An antibody Fv against a bacterial HNH domain-containing protein

The starting design is an antibody Fv whose loops sit across helices and loops of its target, a bacterial HNH domain-containing protein. Nothing here is assayed: all structures and binding effects are computed predictions.

Target: MSENSGLAIPKPQWKKKRKRHKQSILNTARGTCFLCARLHNDLREKYTEEHHIIFGSGQRDISEAEGLKVDLCLDHHRAGPEAVHNNQEMRELLCRIVQEEYEKSHTREEWMDISRKNYLE

Starting design: VH: EVQLVQSGAEVKKPGASVKVSCKASGYTFKFYNIHWVRQAPGQGLEWIGYIYPFDGKTTYRRKFQGRVTMTADTSTSTVYMELSSLRSEDTAVYYCARSNLALLPGVLQYWGQGTLVTVSS VL: DVQVTQSPSSLSASVGDRVTITCRSSQSYPESNANLLLSWYLHKPGKAPQLLIYEASSRASGVPDRFSGSGSGTDFTLTISSLQPEDFATYYCQQLSDNSATFGQGTKVEIK

Co-folded model of the target and the binder:
Amino acid sequence: MSENSGLAIPKPQWKKKRKRHKQSILNTARGTCFLCARLHNDLREKYTEEHHIIFGSGQRDISEAEGLKVDLCLDHHRAGPEAVHNNQEMRELLCRIVQEEYEKSHTREEWMDISRKNYLE
Amino acid sequence: EVQLVQSGAEVKKPGASVKVSCKASGYTFKFYNIHWVRQAPGQGLEWIGYIYPFDGKTTYRRKFQGRVTMTADTSTSTVYMELSSLRSEDTAVYYCARSNLALLPGVLQYWGQGTLVTVSS
Amino acid sequence: DVQVTQSPSSLSASVGDRVTITCRSSQSYPESNANLLLSWYLHKPGKAPQLLIYEASSRASGVPDRFSGSGSGTDFTLTISSLQPEDFATYYCQQLSDNSATFGQGTKVEIK
Repeated sequence: MSENSGLAIPKPQWKKKRKRHKQSILNTARGTCFLCARLHNDLREKYTEEHHIIFGSGQRDISEAEGLKVDLCLDHHRAGPEAVHNNQEMRELLCRIVQEEYEKSHTREEWMDISRKNYLE
Repeated sequence: EVQLVQSGAEVKKPGASVKVSCKASGYTFKFYNIHWVRQAPGQGLEWIGYIYPFDGKTTYRRKFQGRVTMTADTSTSTVYMELSSLRSEDTAVYYCARSNLALLPGVLQYWGQGTLVTVSS
Repeated sequence: DVQVTQSPSSLSASVGDRVTITCRSSQSYPESNANLLLSWYLHKPGKAPQLLIYEASSRASGVPDRFSGSGSGTDFTLTISSLQPEDFATYYCQQLSDNSATFGQGTKVEIK
């Protein structure tokens, strides 16, 4: 009996619905942390994780659909004193920044429709 | 609107110190670096350093290390720059300027009106 | 430290002229996106400096489209396509690095 027998299982042929990933509306250098670059002038390439800026229940899909996201290093995403997961003021700062960018090509009313909060007042 | 308002002109003798203030308004003070730049008569712009009010960290141009101290008071949204052991070549207009987090740090979009410091016998 | 050299140090021009100012860094910055580190400013006597161009080629808010920036690596150019009376001023490039922000020595644009 062969020990190396793997069965080739046909993949299902039904079509999967898949959202297209929208690029962030906040331009940033490839492979850099947005907050490292903007707070500390640190443009070195780092391991990063994608952070969806508009937070709360159901808000991840909105952030993805509208490109309201940035790449963050671990120190700014999860672990450091400036990390968005641990710092409400930093989360709100990112919301203000992305709202400013969004409203260059959209109205305040459109922003309110997707985010439900005005961060620029 | 973002505004940076500086303290008034100063006349100092060599060997003294000067402390120039920069009061910020119209934004979340603690998350934006404040830079200091000077221009001596007949000279170009010279960067001095910056402070990050969130944690009080400073970065000074090497030429000024040991003579410059920058501090921030988040309760009054004010940054101070103190330059000690003044010399006649420190005569200049001193500007505070704010970076913009949608731009890179050190890209100085907002400027104070300038403070003339005159060092003379 | 990075040195930044502008050329020319001064020039005379008439209203309507095309003006070109260059900025050269002593070091090609080894990190990707070196263009992100270059900005241009305008400065008039008695006024605060004004940001014109950031990230080598992007105009700041409110800056007329006669101002354009180009270049990459160590060589960058500011162009004023048709000089206006309010454009007579001193222009500075600025290159950012990890621990500094270096201004060029300036280019004075004077009326001919």

Binder residues carry H: or L: for the heavy or light chain, target residues have no prefix, and numbering is sequential along each chain. On the helices, H:F31 rests against E89, M90 and L93, H:L101 lies across R38, L39, L93 and I97, and H:K30 forms a salt bridge with E89. The light chain meets a loop at N41 and L43. Each variant is built from and compared with the parent sequence, the best design so far.

The first variant carries H:L104->Y, replacing a CDR-H3 leucine that leans on R38. Taken alone, it may well bind about as tightly as the parent sequence, which is retained. The larger ring also reaches T28, A29 and L43 and hydrogen-bonds to the A29 backbone, but the wider contact brings no evident gain.

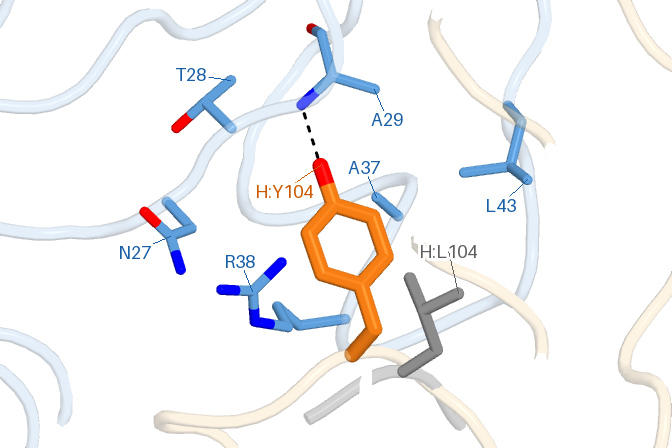
H:L104->Y, with the old side chain gray, the new one orange and target residues, including A29, R38 and L43, blue. Each close-up shows one of several predicted models, with close polar atoms joined by dashes; the description keeps to bonds found in a majority of the models.

The next variant pairs H:L104->Y with H:F54->G, removing a CDR-H2 ring that touches E82. Following these replacements, predicted binding is essentially unaltered, and neither is kept. The tyrosine again reaches A29, while glycine makes no lasting contact, suggesting that the ring at H:54 is dispensable.

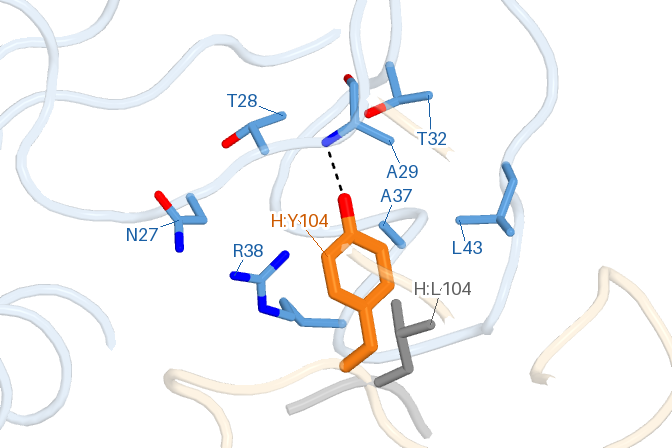
H:L104->Y beside A29, T32, R38 and L43.

H:L101->E changes the CDR-H3 leucine spanning R38, L39, L93 and I97, and L:L96->E a CDR-L3 leucine that grazes N41. Per the model, binding moves downward, and the pair is dropped. No reliable pose emerges. Burying a carboxylate among nonpolar side chains is a plausible cost, although neither replacement is tested alone.

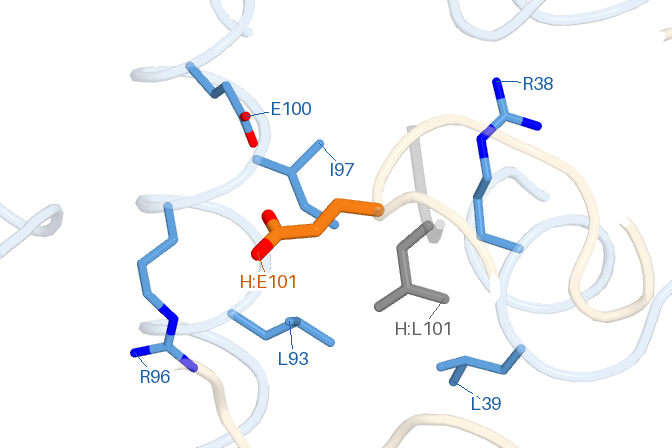
H:L101->E among R38, L39, L93 and I97.

L:N33->L replaces a CDR-L1 asparagine that only brushes A29 and R30. When it goes into the binder, predicted affinity holds, and the parent sequence stands. Leucine settles against A29, perhaps too small a nonpolar contact to matter alone.

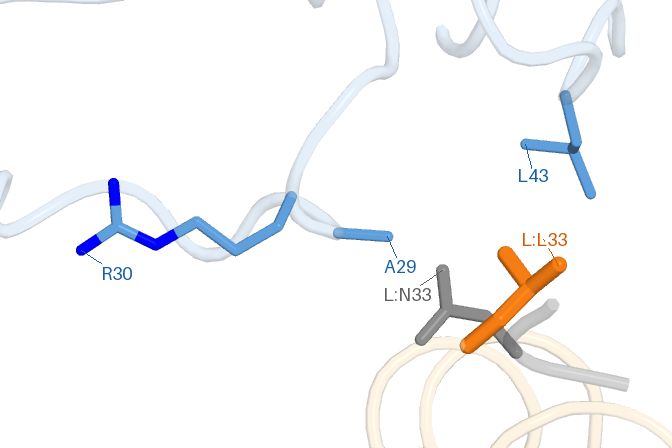
L:N33->L near A29, R30 and L43.

H:N33->L replaces a CDR-H1 asparagine hydrogen-bonded to the L39 backbone, and comes with H:L104->Y beside R38. With both in place, computed binding rises, and this variant becomes the parent sequence. H:L33 lies against L39, while H:Y104 covers T28, A29, A37, R38 and L43. Since the tyrosine alone is neutral, the new leucine-to-leucine contact probably matters, by itself or in concert with it.

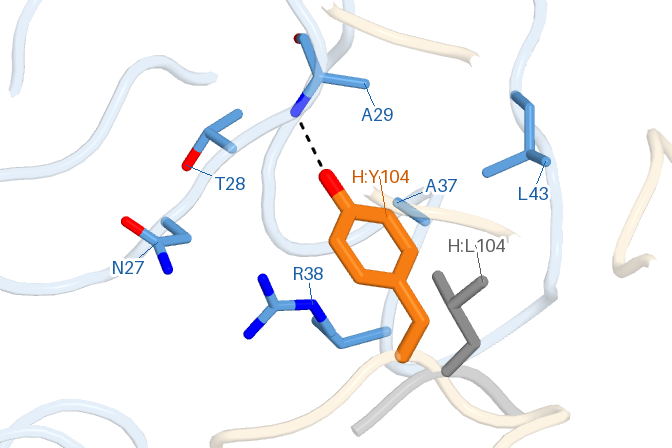
H:L104->Y with T28, A29, A37, R38 and L43.

H:F31->L removes the CDR-H1 ring lying on E89, M90 and L93, while L:S100->I enlarges a CDR-L3 serine at the edge of N41. Once both are made, binding is expected to decrease sharply, and they are discarded. The variant cannot be placed with confidence. Leucine may cover the helix less fully, or isoleucine may crowd N41.

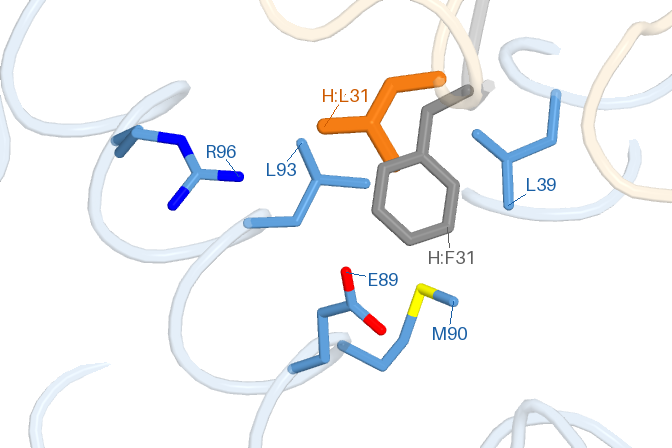
H:F31->L, laid onto the earlier design's pose, near E89, M90 and L93.

H:P105->F alters a CDR-H3 proline touching A37, R38 and N41, and L:E55->R reverses the charge of a CDR-L2 glutamate hydrogen-bonded to N27. This variant may well bind far less tightly than the parent sequence and is set aside. Its pose is uncertain. A reshaped CDR-H3 or a lost hydrogen-bond acceptor could each be responsible.

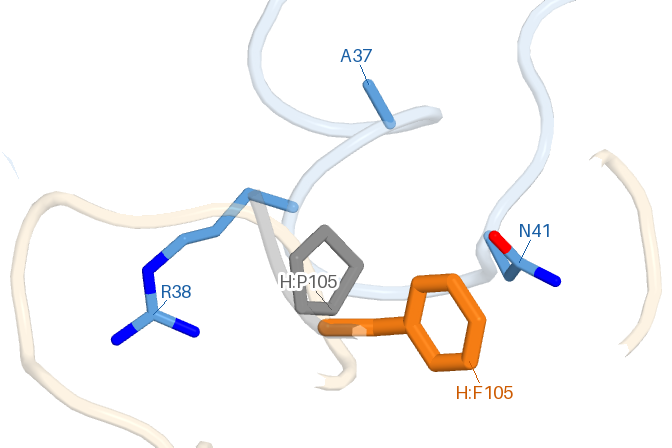
H:P105->F beside A37, R38 and N41.

L:N33->L returns, now with L:N99->G in CDR-L3. Here L:N33 touches A29 and R30 and bonds to the R30 backbone, while L:N99 shares a backbone hydrogen bond with N41. Following the two replacements, predicted binding is enhanced, and both are carried forward. Leucine meets A29 and T32, and glycine only skims N41. The leucine's earlier neutrality hints at a role for glycine's backbone freedom, but the background has also changed, so credit remains unassigned.

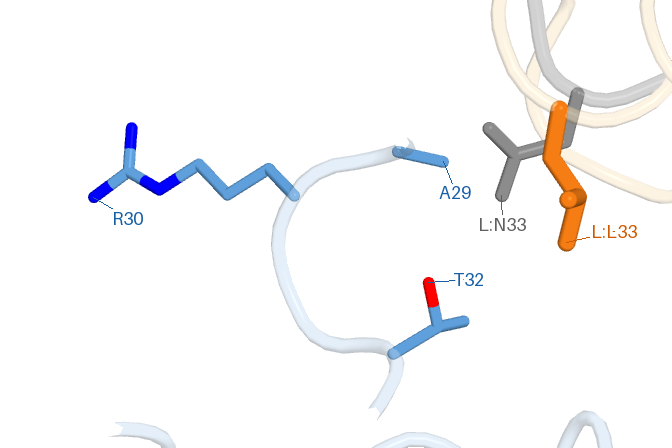
L:N33->L with A29, R30 and T32.

H:F54->H changes a ring now scarcely touching E82, and L:L33->H the leucine on A29 and T32. Per the model, binding moves neither up nor down, so the parent sequence stays. H:H54 remains marginal and L:H33 keeps the A29 contact, suggesting that both sites tolerate more polar side chains.

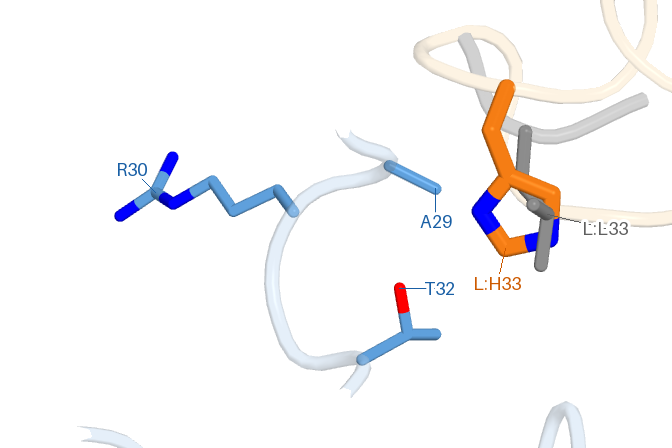
L:L33->H near A29, R30 and T32.

H:L108->Y replaces a CDR-H3 leucine with no stable target contact. When it enters the binder, predicted affinity rises, and it joins the parent sequence. Tyrosine makes no stable contact either, but H:L33 now reaches H40 and N41 as other contacts come and go. The effect may be indirect, through support of the loops; the contacts do not settle it.

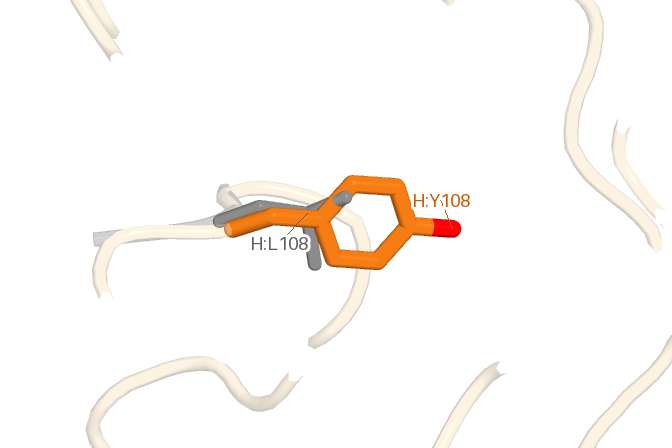
H:L108->Y, with no target residue close enough to draw.

In CDR-L3, L:D98->T replaces an aspartate that touches L43 and bonds to its backbone but sits near the like-charged D42. It comes with L:A101->V, at a site without lasting contact. With these in place, modelled binding stays level, and neither is adopted. Threonine keeps the hydrogen bond and touches R44, while valine adds no contact. The repulsion from D42 may therefore cost little.

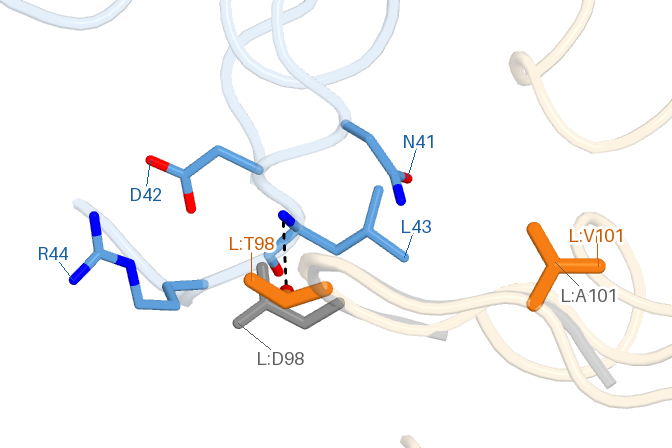
L:D98->T and L:A101->V with N41, D42, L43 and R44.

H:F54->G now appears alone, deleting the ring that grazes E82. Once it is made, binding is expected to increase, and the replacement is kept. Glycine stays clear of the target, while the H:L103 backbone regains a hydrogen bond to R38. Shedding an idle ring may let the loops settle, but the earlier neutral pair containing this glycine suggests that the benefit depends on context.

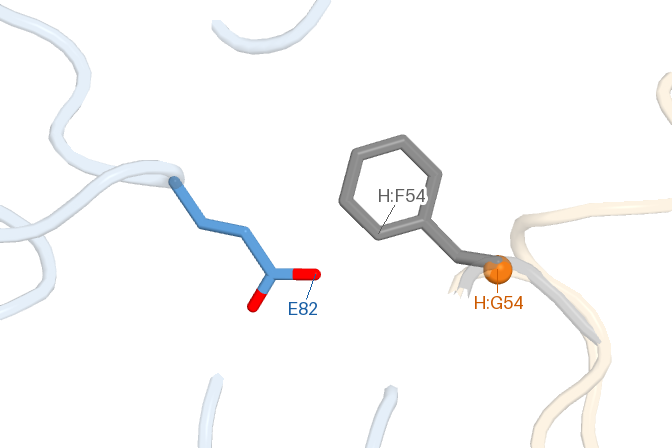
H:F54->G near E82.

H:F31->V shrinks the side chain on E89, M90 and L93, and H:P105->L replaces the proline now resting on N41. This variant may well bind far less tightly than the parent sequence and is rejected. The binder adopts a different pose, with valine at R96 and E100 and leucine at L39, H40 and N41. The ring, the proline or both probably help fix the original orientation.

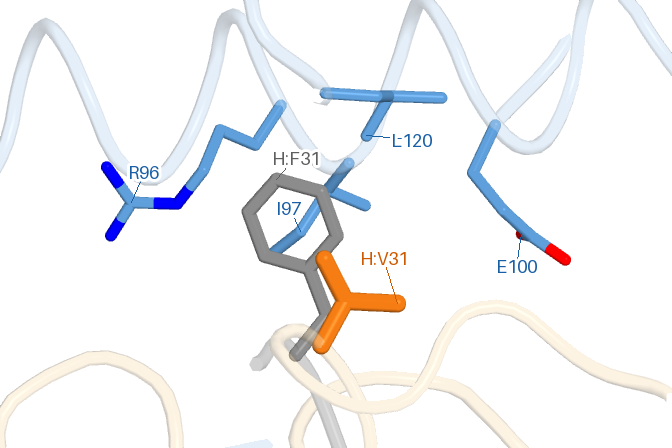
H:F31->V near R96, I97 and E100, with the old binder laid onto the new pose.

H:Y104->R replaces the tyrosine that now lies against A37, R38 and L43 and hydrogen-bonds to R38. Following this change, predicted binding is greatly reduced, and tyrosine stays. No dependable pose is found. Arginine presumably forfeits the nonpolar packing that leucine or tyrosine offers and brings a positive charge next to R38.

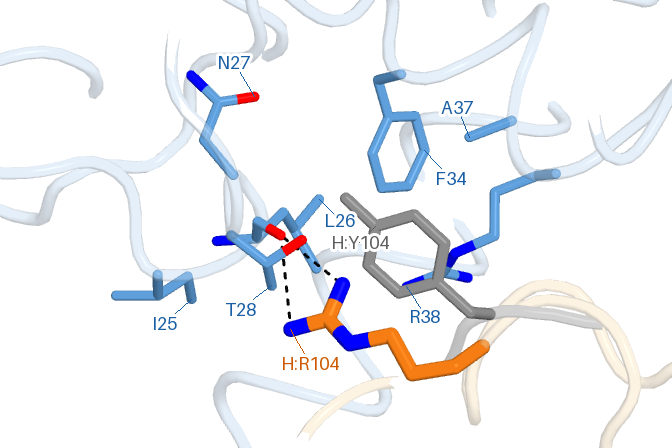
H:Y104->R with N27, F34, A37 and R38.

H:F31->Y adds a hydroxyl to the ring on E89, M90 and L93. Per the model, binding moves steeply downward, and phenylalanine is retained. The ring shifts to L93 and R96, and H:L33 loses L39, H40 and N41. The site seems unable to accommodate the hydroxyl's length or polarity.

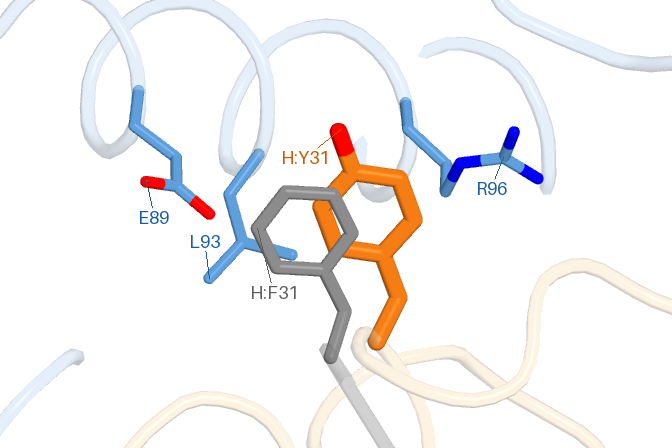
H:F31->Y near E89, L93 and R96, with the old binder laid onto the new pose.

H:K30->Q neutralizes the CDR-H1 lysine paired with E89, and L:D98->F replaces the aspartate bonded to the L43 backbone. When both go into the binder, predicted affinity falls markedly, and neither is kept. The pose is unresolved. The lost salt bridge, a bulky ring without hydrogen-bonding ability, or both could account for it.

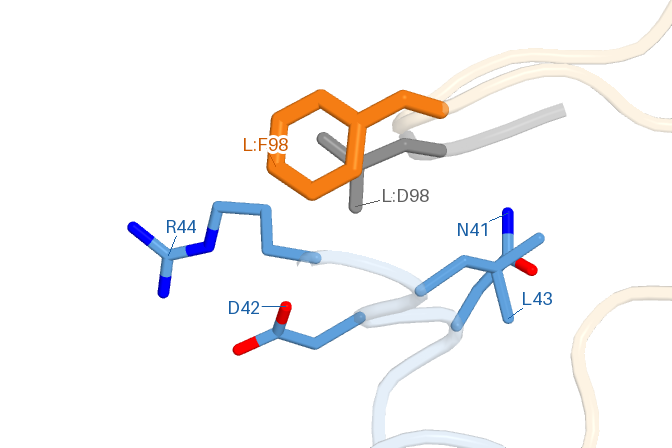
L:D98->F, laid onto the earlier design's pose, beside D42, L43 and R44.

H:Y104->D removes the ring on A37, R38 and L43, and L:Y29->N changes a CDR-L1 tyrosine that just reaches L43. With these in place, computed binding falls sharply, and the parent sequence is unchanged. No trustworthy pose results. Aspartate complements R38 in charge but may be too short and polar to fill the site, though the light-chain replacement could also contribute.

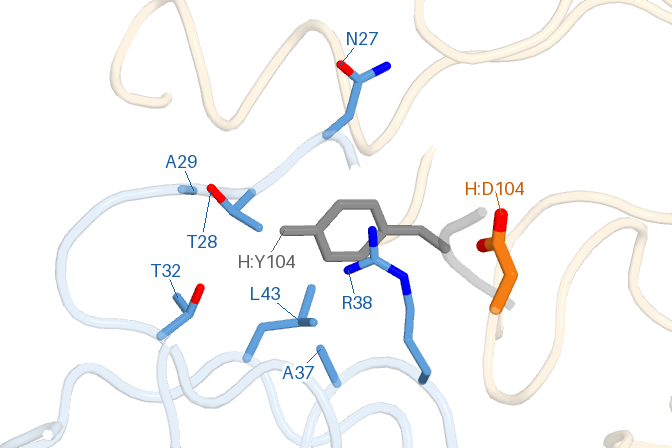
H:Y104->D, laid onto the earlier design's pose, near A37, R38 and L43.

The best design overall carries H:N33->L, H:F54->G, H:L104->Y, H:L108->Y, L:N33->L and L:N99->G. It is predicted to bind far better than the start, with a confidently modelled interface.

Final design: VH: EVQLVQSGAEVKKPGASVKVSCKASGYTFKFYLIHWVRQAPGQGLEWIGYIYPGDGKTTYRRKFQGRVTMTADTSTSTVYMELSSLRSEDTAVYYCARSNLALYPGVYQYWGQGTLVTVSS VL: DVQVTQSPSSLSASVGDRVTITCRSSQSYPESLANLLLSWYLHKPGKAPQLLIYEASSRASGVPDRFSGSGSGTDFTLTISSLQPEDFATYYCQQLSDGSATFGQGTKVEIK

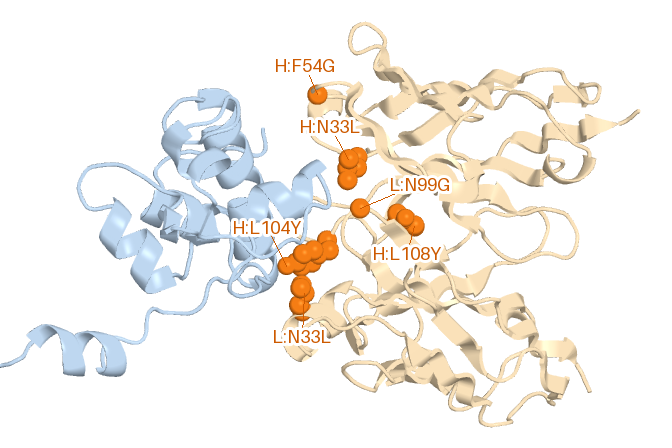
The final complex, with the target pale blue, the binder pale orange and side chains that differ from the start as orange spheres.

Against this target, the predictions favor nonpolar cover for the helices: phenylalanine at H:31 over M90 and L93, leucine at H:101 between L39 and I97, and leucine at H:33 on L39. Beside R38 they favor a large uncharged residue such as tyrosine at H:104, followed by proline at H:105. Polar contacts surround this core, with H:K30 meeting E89, H:Y52 meeting E82, L:E55 meeting N27, and binder backbone engaging R38 and N41. Tyrosine at H:108 and, in context, glycine at H:54 are favored without direct contact, as is leucine at L:33 on A29 when paired with glycine at L:99.

The clearest things to avoid are tyrosine at H:31 and arginine at H:104. On the weaker evidence of paired replacements, the predictions also disfavor smaller side chains at H:31, acids at H:101 or H:104, bulk at H:105 or L:98, and removal of H:K30 or L:E55.